Biochemist: Which surface of the Holliday junction resolvase RecU from Paenibacillus does this 85-residue minibinder cover?

Target: MSFANRGMAFENILDYSNQMYDMKGIAIINKRPTPVKVVRKTYGKVTEGYFEKSSTVDYDGVYQGRAIMFEAKSTDQKLRFDLSNLHSHQYDYLKKCHMAGGIAFLLVDFRKQRKMYLMPFLTLRSYVEASKNGGRKSIRIEDFDIHAYEVTSGRVPVDYLKAVDKIWFTEEATAAFEDSVLPFNQTPVLK

Starting binder: MRRRRKRRKLKRNIEEFLARFPDNENLSKAKDILLRALEAVYENDLESYERLADELRELVKGFDGEERFIVVQFLKQLKKLARSR

Structure prediction before any mutation:
Amino acid sequence: MSFANRGMAFENILDYSNQMYDMKGIAIINKRPTPVKVVRKTYGKVTEGYFEKSSTVDYDGVYQGRAIMFEAKSTDQKLRFDLSNLHSHQYDYLKKCHMAGGIAFLLVDFRKQRKMYLMPFLTLRSYVEASKNGGRKSIRIEDFDIHAYEVTSGRVPVDYLKAVDKIWFTEEATAAFEDSVLPFNQTPVLK
Amino acid sequence: MRRRRKRRKLKRNIEEFLARFPDNENLSKAKDILLRALEAVYENDLESYERLADELRELVKGFDGEERFIVVQFLKQLKKLARSR
């Protein structure tokens, strides 16, 4: 299976999942088309063009009154995600979304491990900044296990909005905090 | 001996996690509390941990979701450390 086919396969199931979110009335999230620079028009139709580097992220939409913007990447590497896979313009737009109060994240599919993760922008920024300062140019899958949220199937095949609920929506996020802050000795010691 | 070495290594990994926290005001305040919580967990000092957890609970009320998530992921690592004793 070629890399192009594997990448398209992930995008296809993600697009299908977004369609199901819409059909179920949960969210409106769509893939943004890549801009085309027109080279030639004939009778008002584009007959020659090329794809421009996008100035926006691949996916955006609205969920429960919040703007969502994210980039989805697939990798065949078992143990790491190379930061070179995330183009600077994609990172910069995620940053703008985050600074404007939107929900911004990176969605990564580790194809050979059959695992998907949602990494919030603020966490992603720490890795990108470290790489600019002489640190690693990649994020290890163990770091996704620790610092990101694993995405599994749910109401849709790629149910990344379940992770969004746990991270960005107060009721779910507060419950997660309280569960995590409880005393580490949960079992009473018999005397 | 192997257990103490493994536990010491886990503590160092958690300290490195703390050093990677994004640089902002809220998380800087959380780092101070979380460093002390890490020491309390490492020393099995439940009383100190409970006081620090209360401080953290009040602090995170002003955090946004990503800031709170970073703290949650750190606390999960502290639980691993607590179970490793």

Structural biologist: A largely hydrophobic one, spanning target L122, I146, F177 and the loop around F184. All structures and outcomes here are computed, not measured. Residues we number above 85 are the target's; the rest are the binder's. Each variant is built on, and compared with, the best design so far.

Biochemist: What does E66Y do in helix 4?

Structural biologist: It brings a large predicted loss. E66 hydrogen-bonds to H98 and the L122 backbone, whereas the variant cannot be placed reliably. The site probably needs a compact hydrogen-bond acceptor.

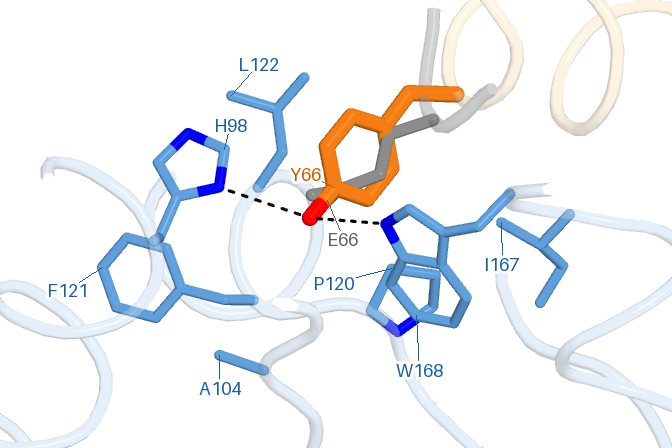
E66Y near H98, L122 and W168, with the old side chain gray, the new one orange and target residues blue. These views use one predicted model apiece and draw its polar contacts as dashes; the discussion ignores those that don't recur across predictions.

Biochemist: And V71W, in the same helix?

Structural biologist: It underperforms in silico. Valine rests against F177; tryptophan finds no lasting partner and the binder shifts, suggesting too much bulk.

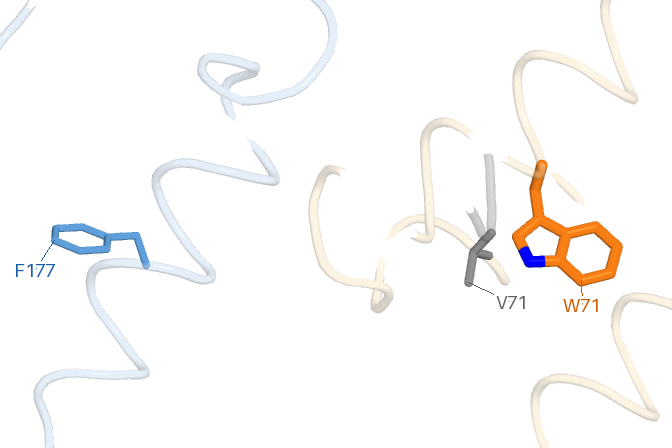
V71W beside target F177.

Biochemist: How about A53W+K79R?

Structural biologist: That comes out ahead in the prediction and is carried forward. In helix 3, A53 only grazes V181, while tryptophan covers F177, E178 and V181. In helix 4, arginine trades lysine's S180 contact for P183 and a hydrogen bond to the D179 backbone. Either swap could be responsible.

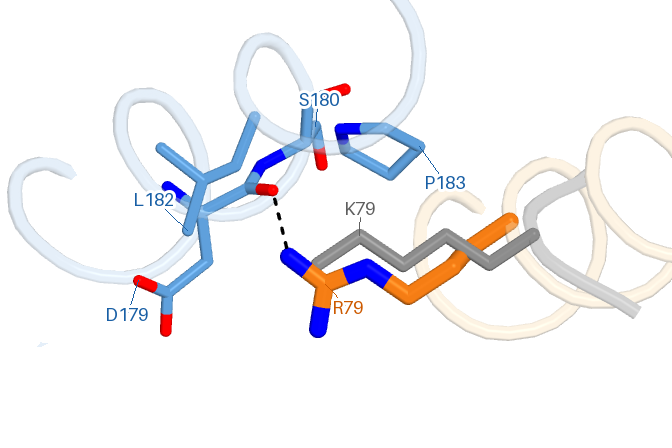
K79R with target D179, S180 and P183.

Biochemist: What about R68I in helix 4?

Structural biologist: Predicted affinity increases sharply, making this the best design so far. Both side chains touch A173, so that contact alone doesn't explain it. Isoleucine may suit the nonpolar spot better, and helix 1 gains contacts, N13 with I146 and I14 with L190.

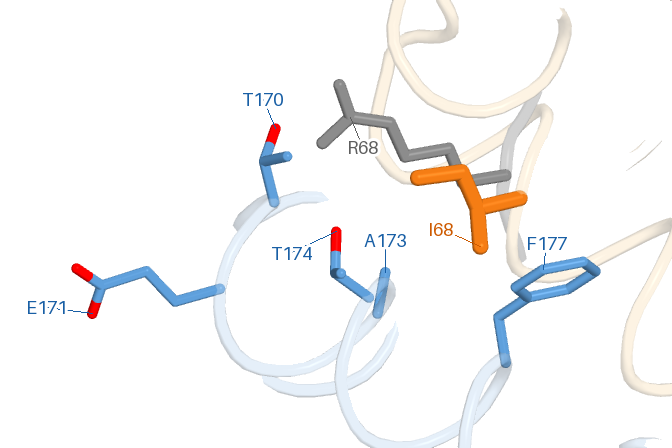
R68I near target A173 and F177.

Biochemist: And W53A+Q77R+R79K?

Structural biologist: The prediction is essentially unchanged, so these aren't kept. Alanine gives up tryptophan's packing, lysine retains the D179 backbone bond, and position 77 in helix 4 still meets I146. The binder shifts, bringing F17 against T123 and Y127, which may compensate.

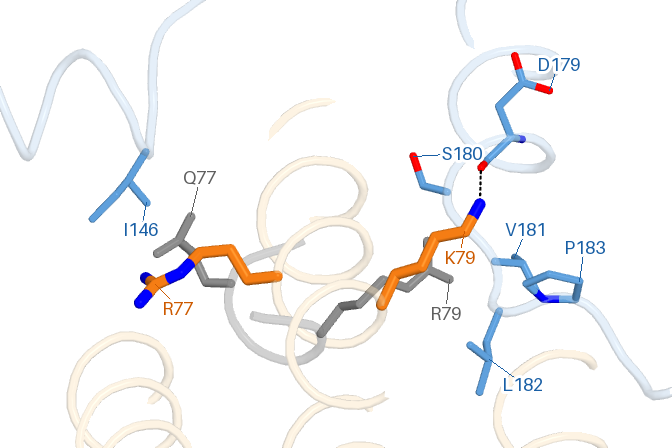
R79K and Q77R with target I146, D179 and P183.

Biochemist: How does Y49W+Q73M fare?

Structural biologist: The calculation disfavors it. Y49, in helix 3, hydrogen-bonds to T187 and the L182 backbone; Q73, in helix 4, to the I146 backbone. The replacements lose those bonds, though tryptophan lies against L182 and F184.

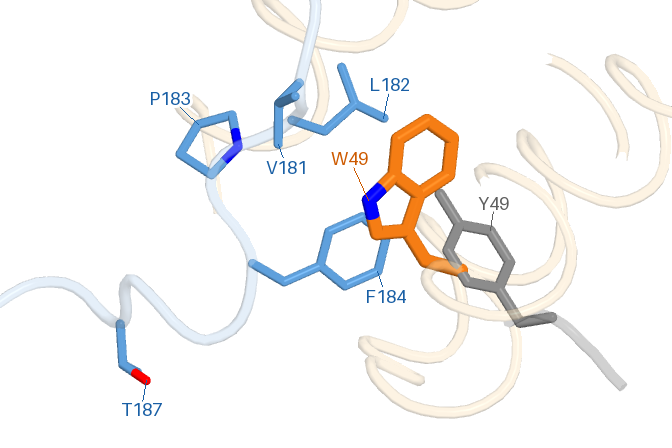
Y49W among target L182, F184 and T187.

Biochemist: R20M, in helix 1?

Structural biologist: It ties in silico and isn't adopted. Methionine loses the hydrogen bond to Y127 but preserves packing with Y127 and A130 and the main-chain bond to S126, so the charge seems dispensable.

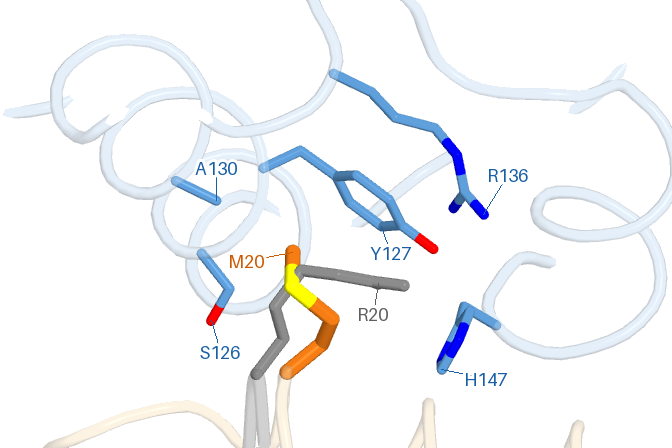
R20M beside target S126, Y127 and A130.

Biochemist: What happens with Y42D in helix 2?

Structural biologist: Predicted affinity decreases steeply. The ring lies against V189 and K191; aspartate holds neither, and the binder moves. Tyrosine may help secure the target's tail.

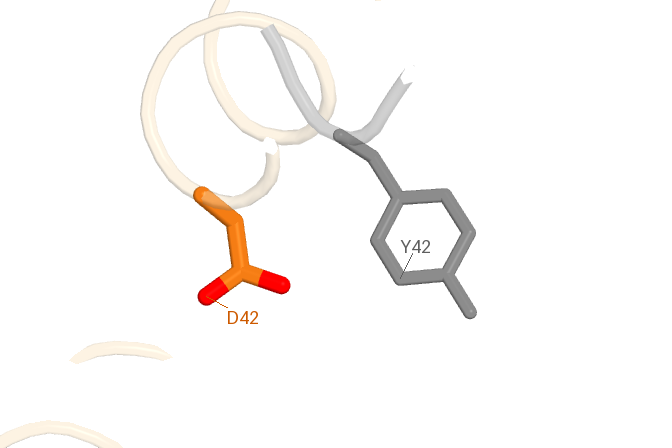
Y42D, with the old binder laid onto the new pose.

Biochemist: And L56D+R57K+L75W?

Structural biologist: A predicted loss. These positions in helices 3 and 4 still touch F177, but R57's salt bridge to E178 disappears and the binder shifts. A carboxylate against an aromatic ring is plausibly costly too, though no swap is isolated.

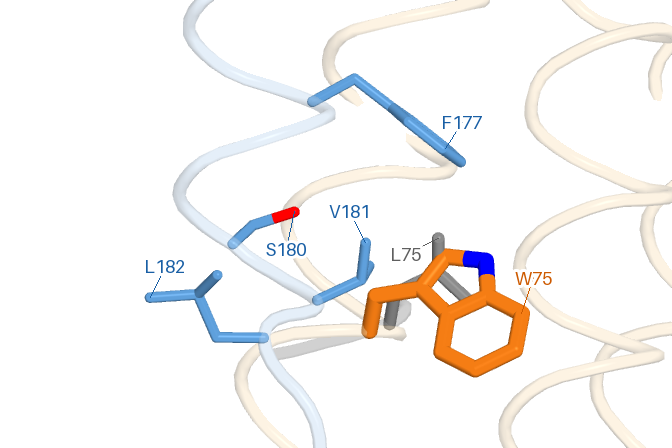
L75W near target F177 and S180.

Biochemist: What of I14M+D23N+N24Q?

Structural biologist: It comes out behind in the prediction. Position 14 in helix 1 still meets L190, and loop position 24 remains peripheral. The main-chain bond from position 23 to R125 is lost, which may contribute.

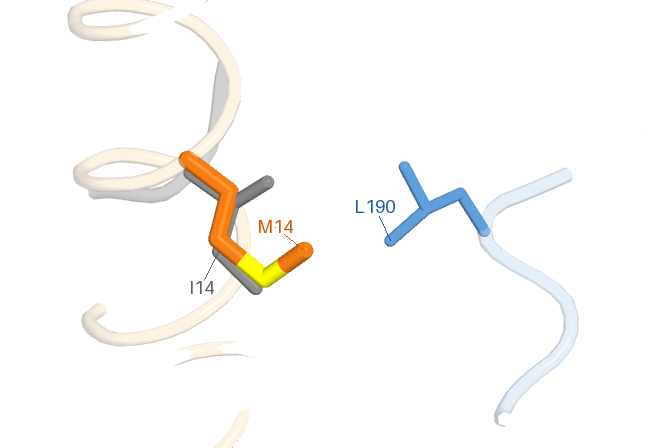
I14M beside target L190.

Biochemist: Y49N+G65I+A82I?

Structural biologist: This underperforms badly in silico, leaving no trustworthy placement to interpret. Asparagine removes the ring that meets P183 and F184, while the isoleucines might crowd helix 4, where G65 skims W168 and A82 touches P188.

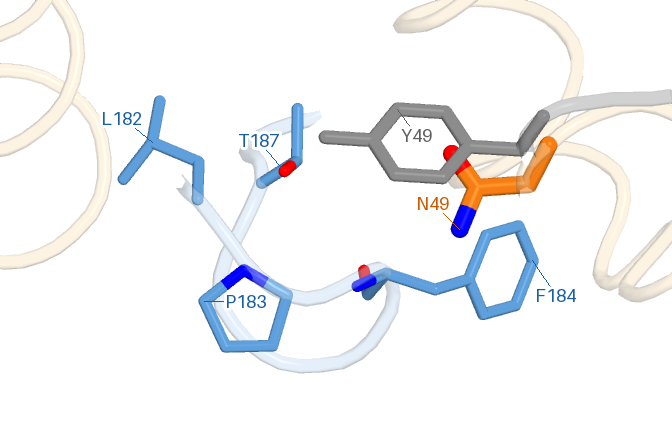
Y49N laid onto the earlier design's pose, near target P183, F184 and T187.

Biochemist: How about E47A+Y49W?

Structural biologist: Predicted affinity decreases. Position 47, in helix 3, makes no persistent target contact either way. Tryptophan again forfeits tyrosine's hydrogen bonds, the likelier cause.

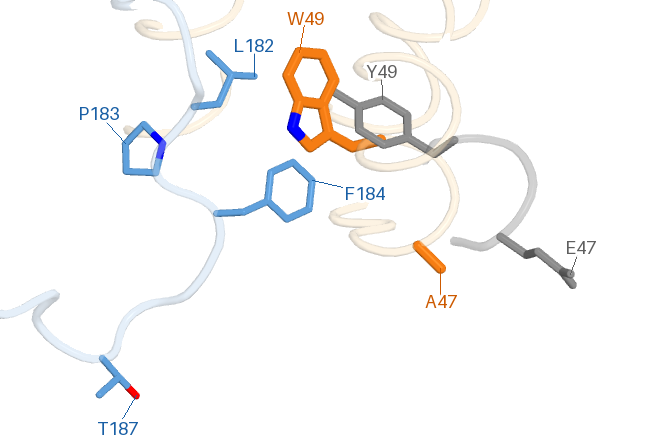
Y49W and E47A with target L182, F184 and T187.

Biochemist: And V60F+A82M?

Structural biologist: The pair is disfavored by the calculation. Phenylalanine in helix 3 keeps valine's F177 contact, but methionine loses alanine's with P188. The binder repositions, perhaps to accommodate the larger side chains.

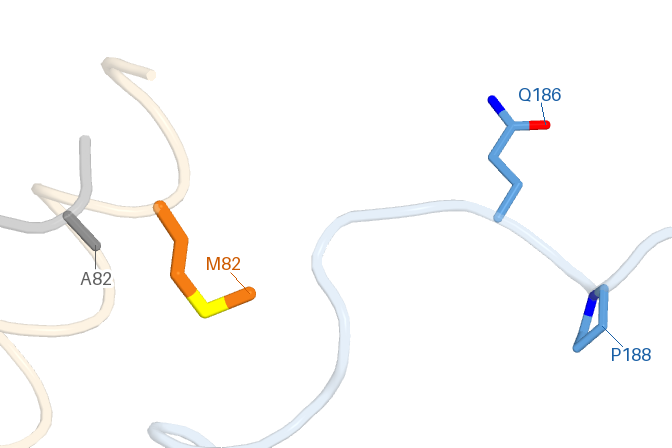
A82M near target Q186 and P188.

Biochemist: What does R20L+N44W+Q77F do?

Structural biologist: It falls far behind in the prediction. Leucine loses the Y127 hydrogen bond and A130 contact, loop residue W44 gains packing against F184, and F77 stays on I146. These contacts don't readily explain so large a drop.

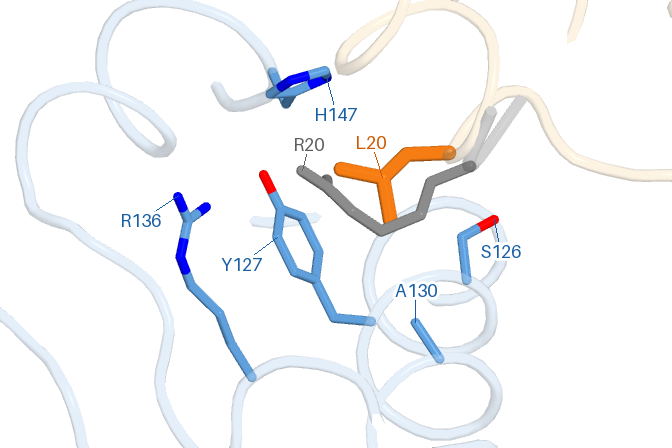
R20L beside target S126, Y127 and A130.

Biochemist: K9R+V60F?

Structural biologist: It underperforms in silico. Position 9 in helix 1 loses only a glancing contact with E142. F60 remains on F177, but the binder shifts again, hinting that valine fits better.

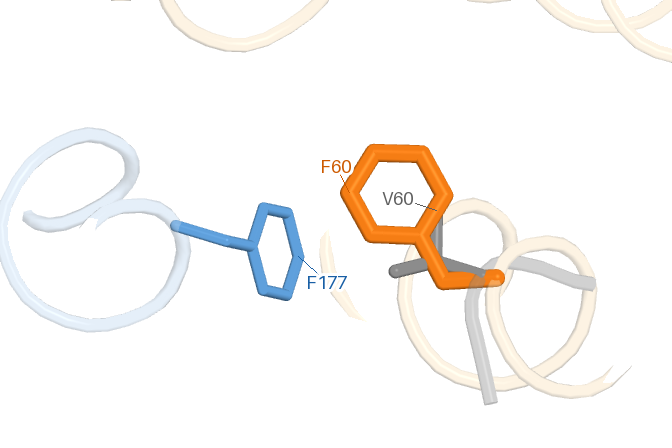
V60F beside target F177.

Biochemist: What about Y49W alone?

Structural biologist: That gives a predicted loss. Tryptophan retains F184 but loses P183 and the bonds to L182 and T187. In this background, the swap is enough to do harm.

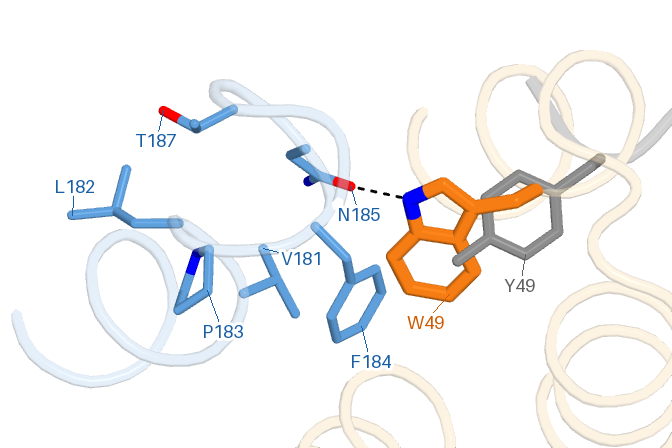
Y49W with target L182, P183, F184 and T187.

Biochemist: And N13I+V41A+Y42D?

Structural biologist: It comes out about level in the prediction and isn't kept. Position 13 in helix 1 leaves I146, and position 41 in helix 2 leaves F184 and V189. Yet D42 now lies along the tail and hydrogen-bonds to the L190 backbone, so aspartate's cost apparently depends on the accompanying swaps.

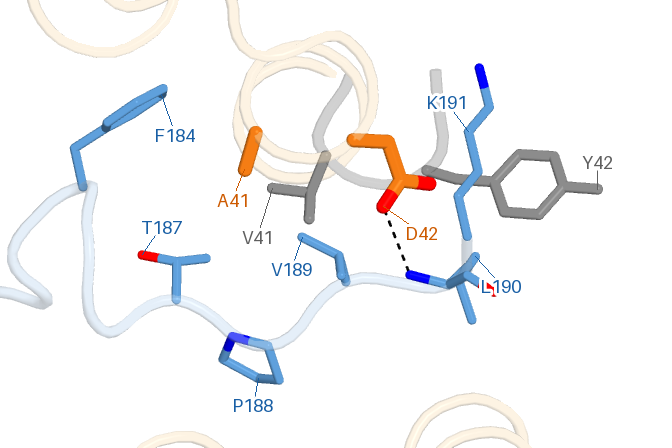
Y42D and V41A near target T187, V189, L190 and K191.

Biochemist: How does Y49W+W53A+G65A fare?

Structural biologist: It yields a predicted gain and becomes the best design so far. W49 loses the T187 bond but now hydrogen-bonds to the backbones of V181 and L182. Shrinking position 53, which still touches V181, may make room for it. Alanine at 65 also rests against W168 and F169, where glycine offered little. No swap can take sole credit.

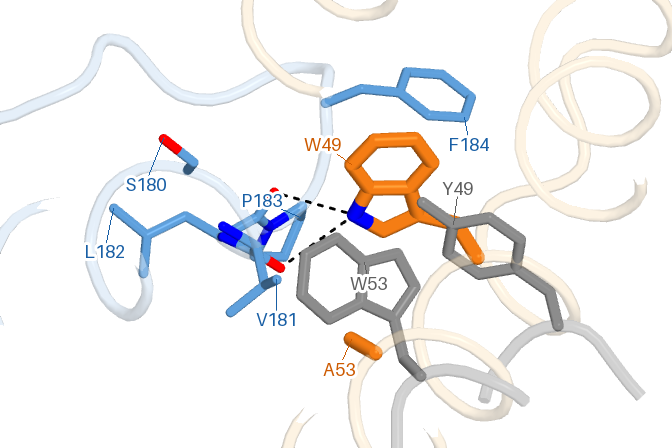
Y49W and W53A near target V181, L182 and F184, with the old binder laid onto the new pose.

Biochemist: Which design is best overall?

Structural biologist: That one, which is the starting binder with Y49W+G65A+R68I+K79R. It comes out far ahead of the start in the prediction, with a confidently modelled interface.

Final binder: MRRRRKRRKLKRNIEEFLARFPDNENLSKAKDILLRALEAVYENDLESWERLADELRELVKGFDAEEIFIVVQFLKQLRKLARSR

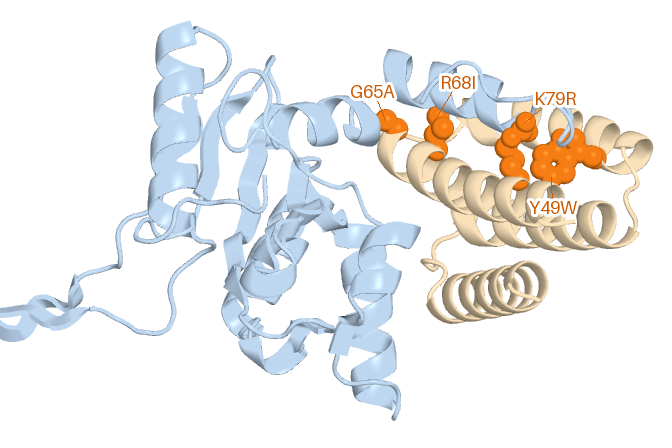
The final complex, with the target pale blue, the binder pale orange and side chains that differ from the start as orange spheres.

Biochemist: So what does this target want from a binder?

Structural biologist: The predictions favor aliphatic side chains around target F177, supplied by binder L56, V60, I68, V71, V72 and L75, with R57 pairing with E178 alongside. Isoleucine at 68 is the only gain traced to a single swap. Nearby, they favor glutamate at 66 for bonding to the L122 backbone, and a small residue at 65. Binder F17, F69 and Q73 cover the stretch around I146 and Y149.

Along target S180 to F184, the favored design combines packing with backbone hydrogen bonds. It uses arginine at 79, though lysine may serve, and an aromatic donor at 49: tyrosine when 53 is tryptophan, or tryptophan alongside alanines at 53 and 65.

The calculations disfavor tyrosine at 66, bulky rings at 71 and probably 60, tryptophans at both 49 and 53, and aspartate introduced alone at 42.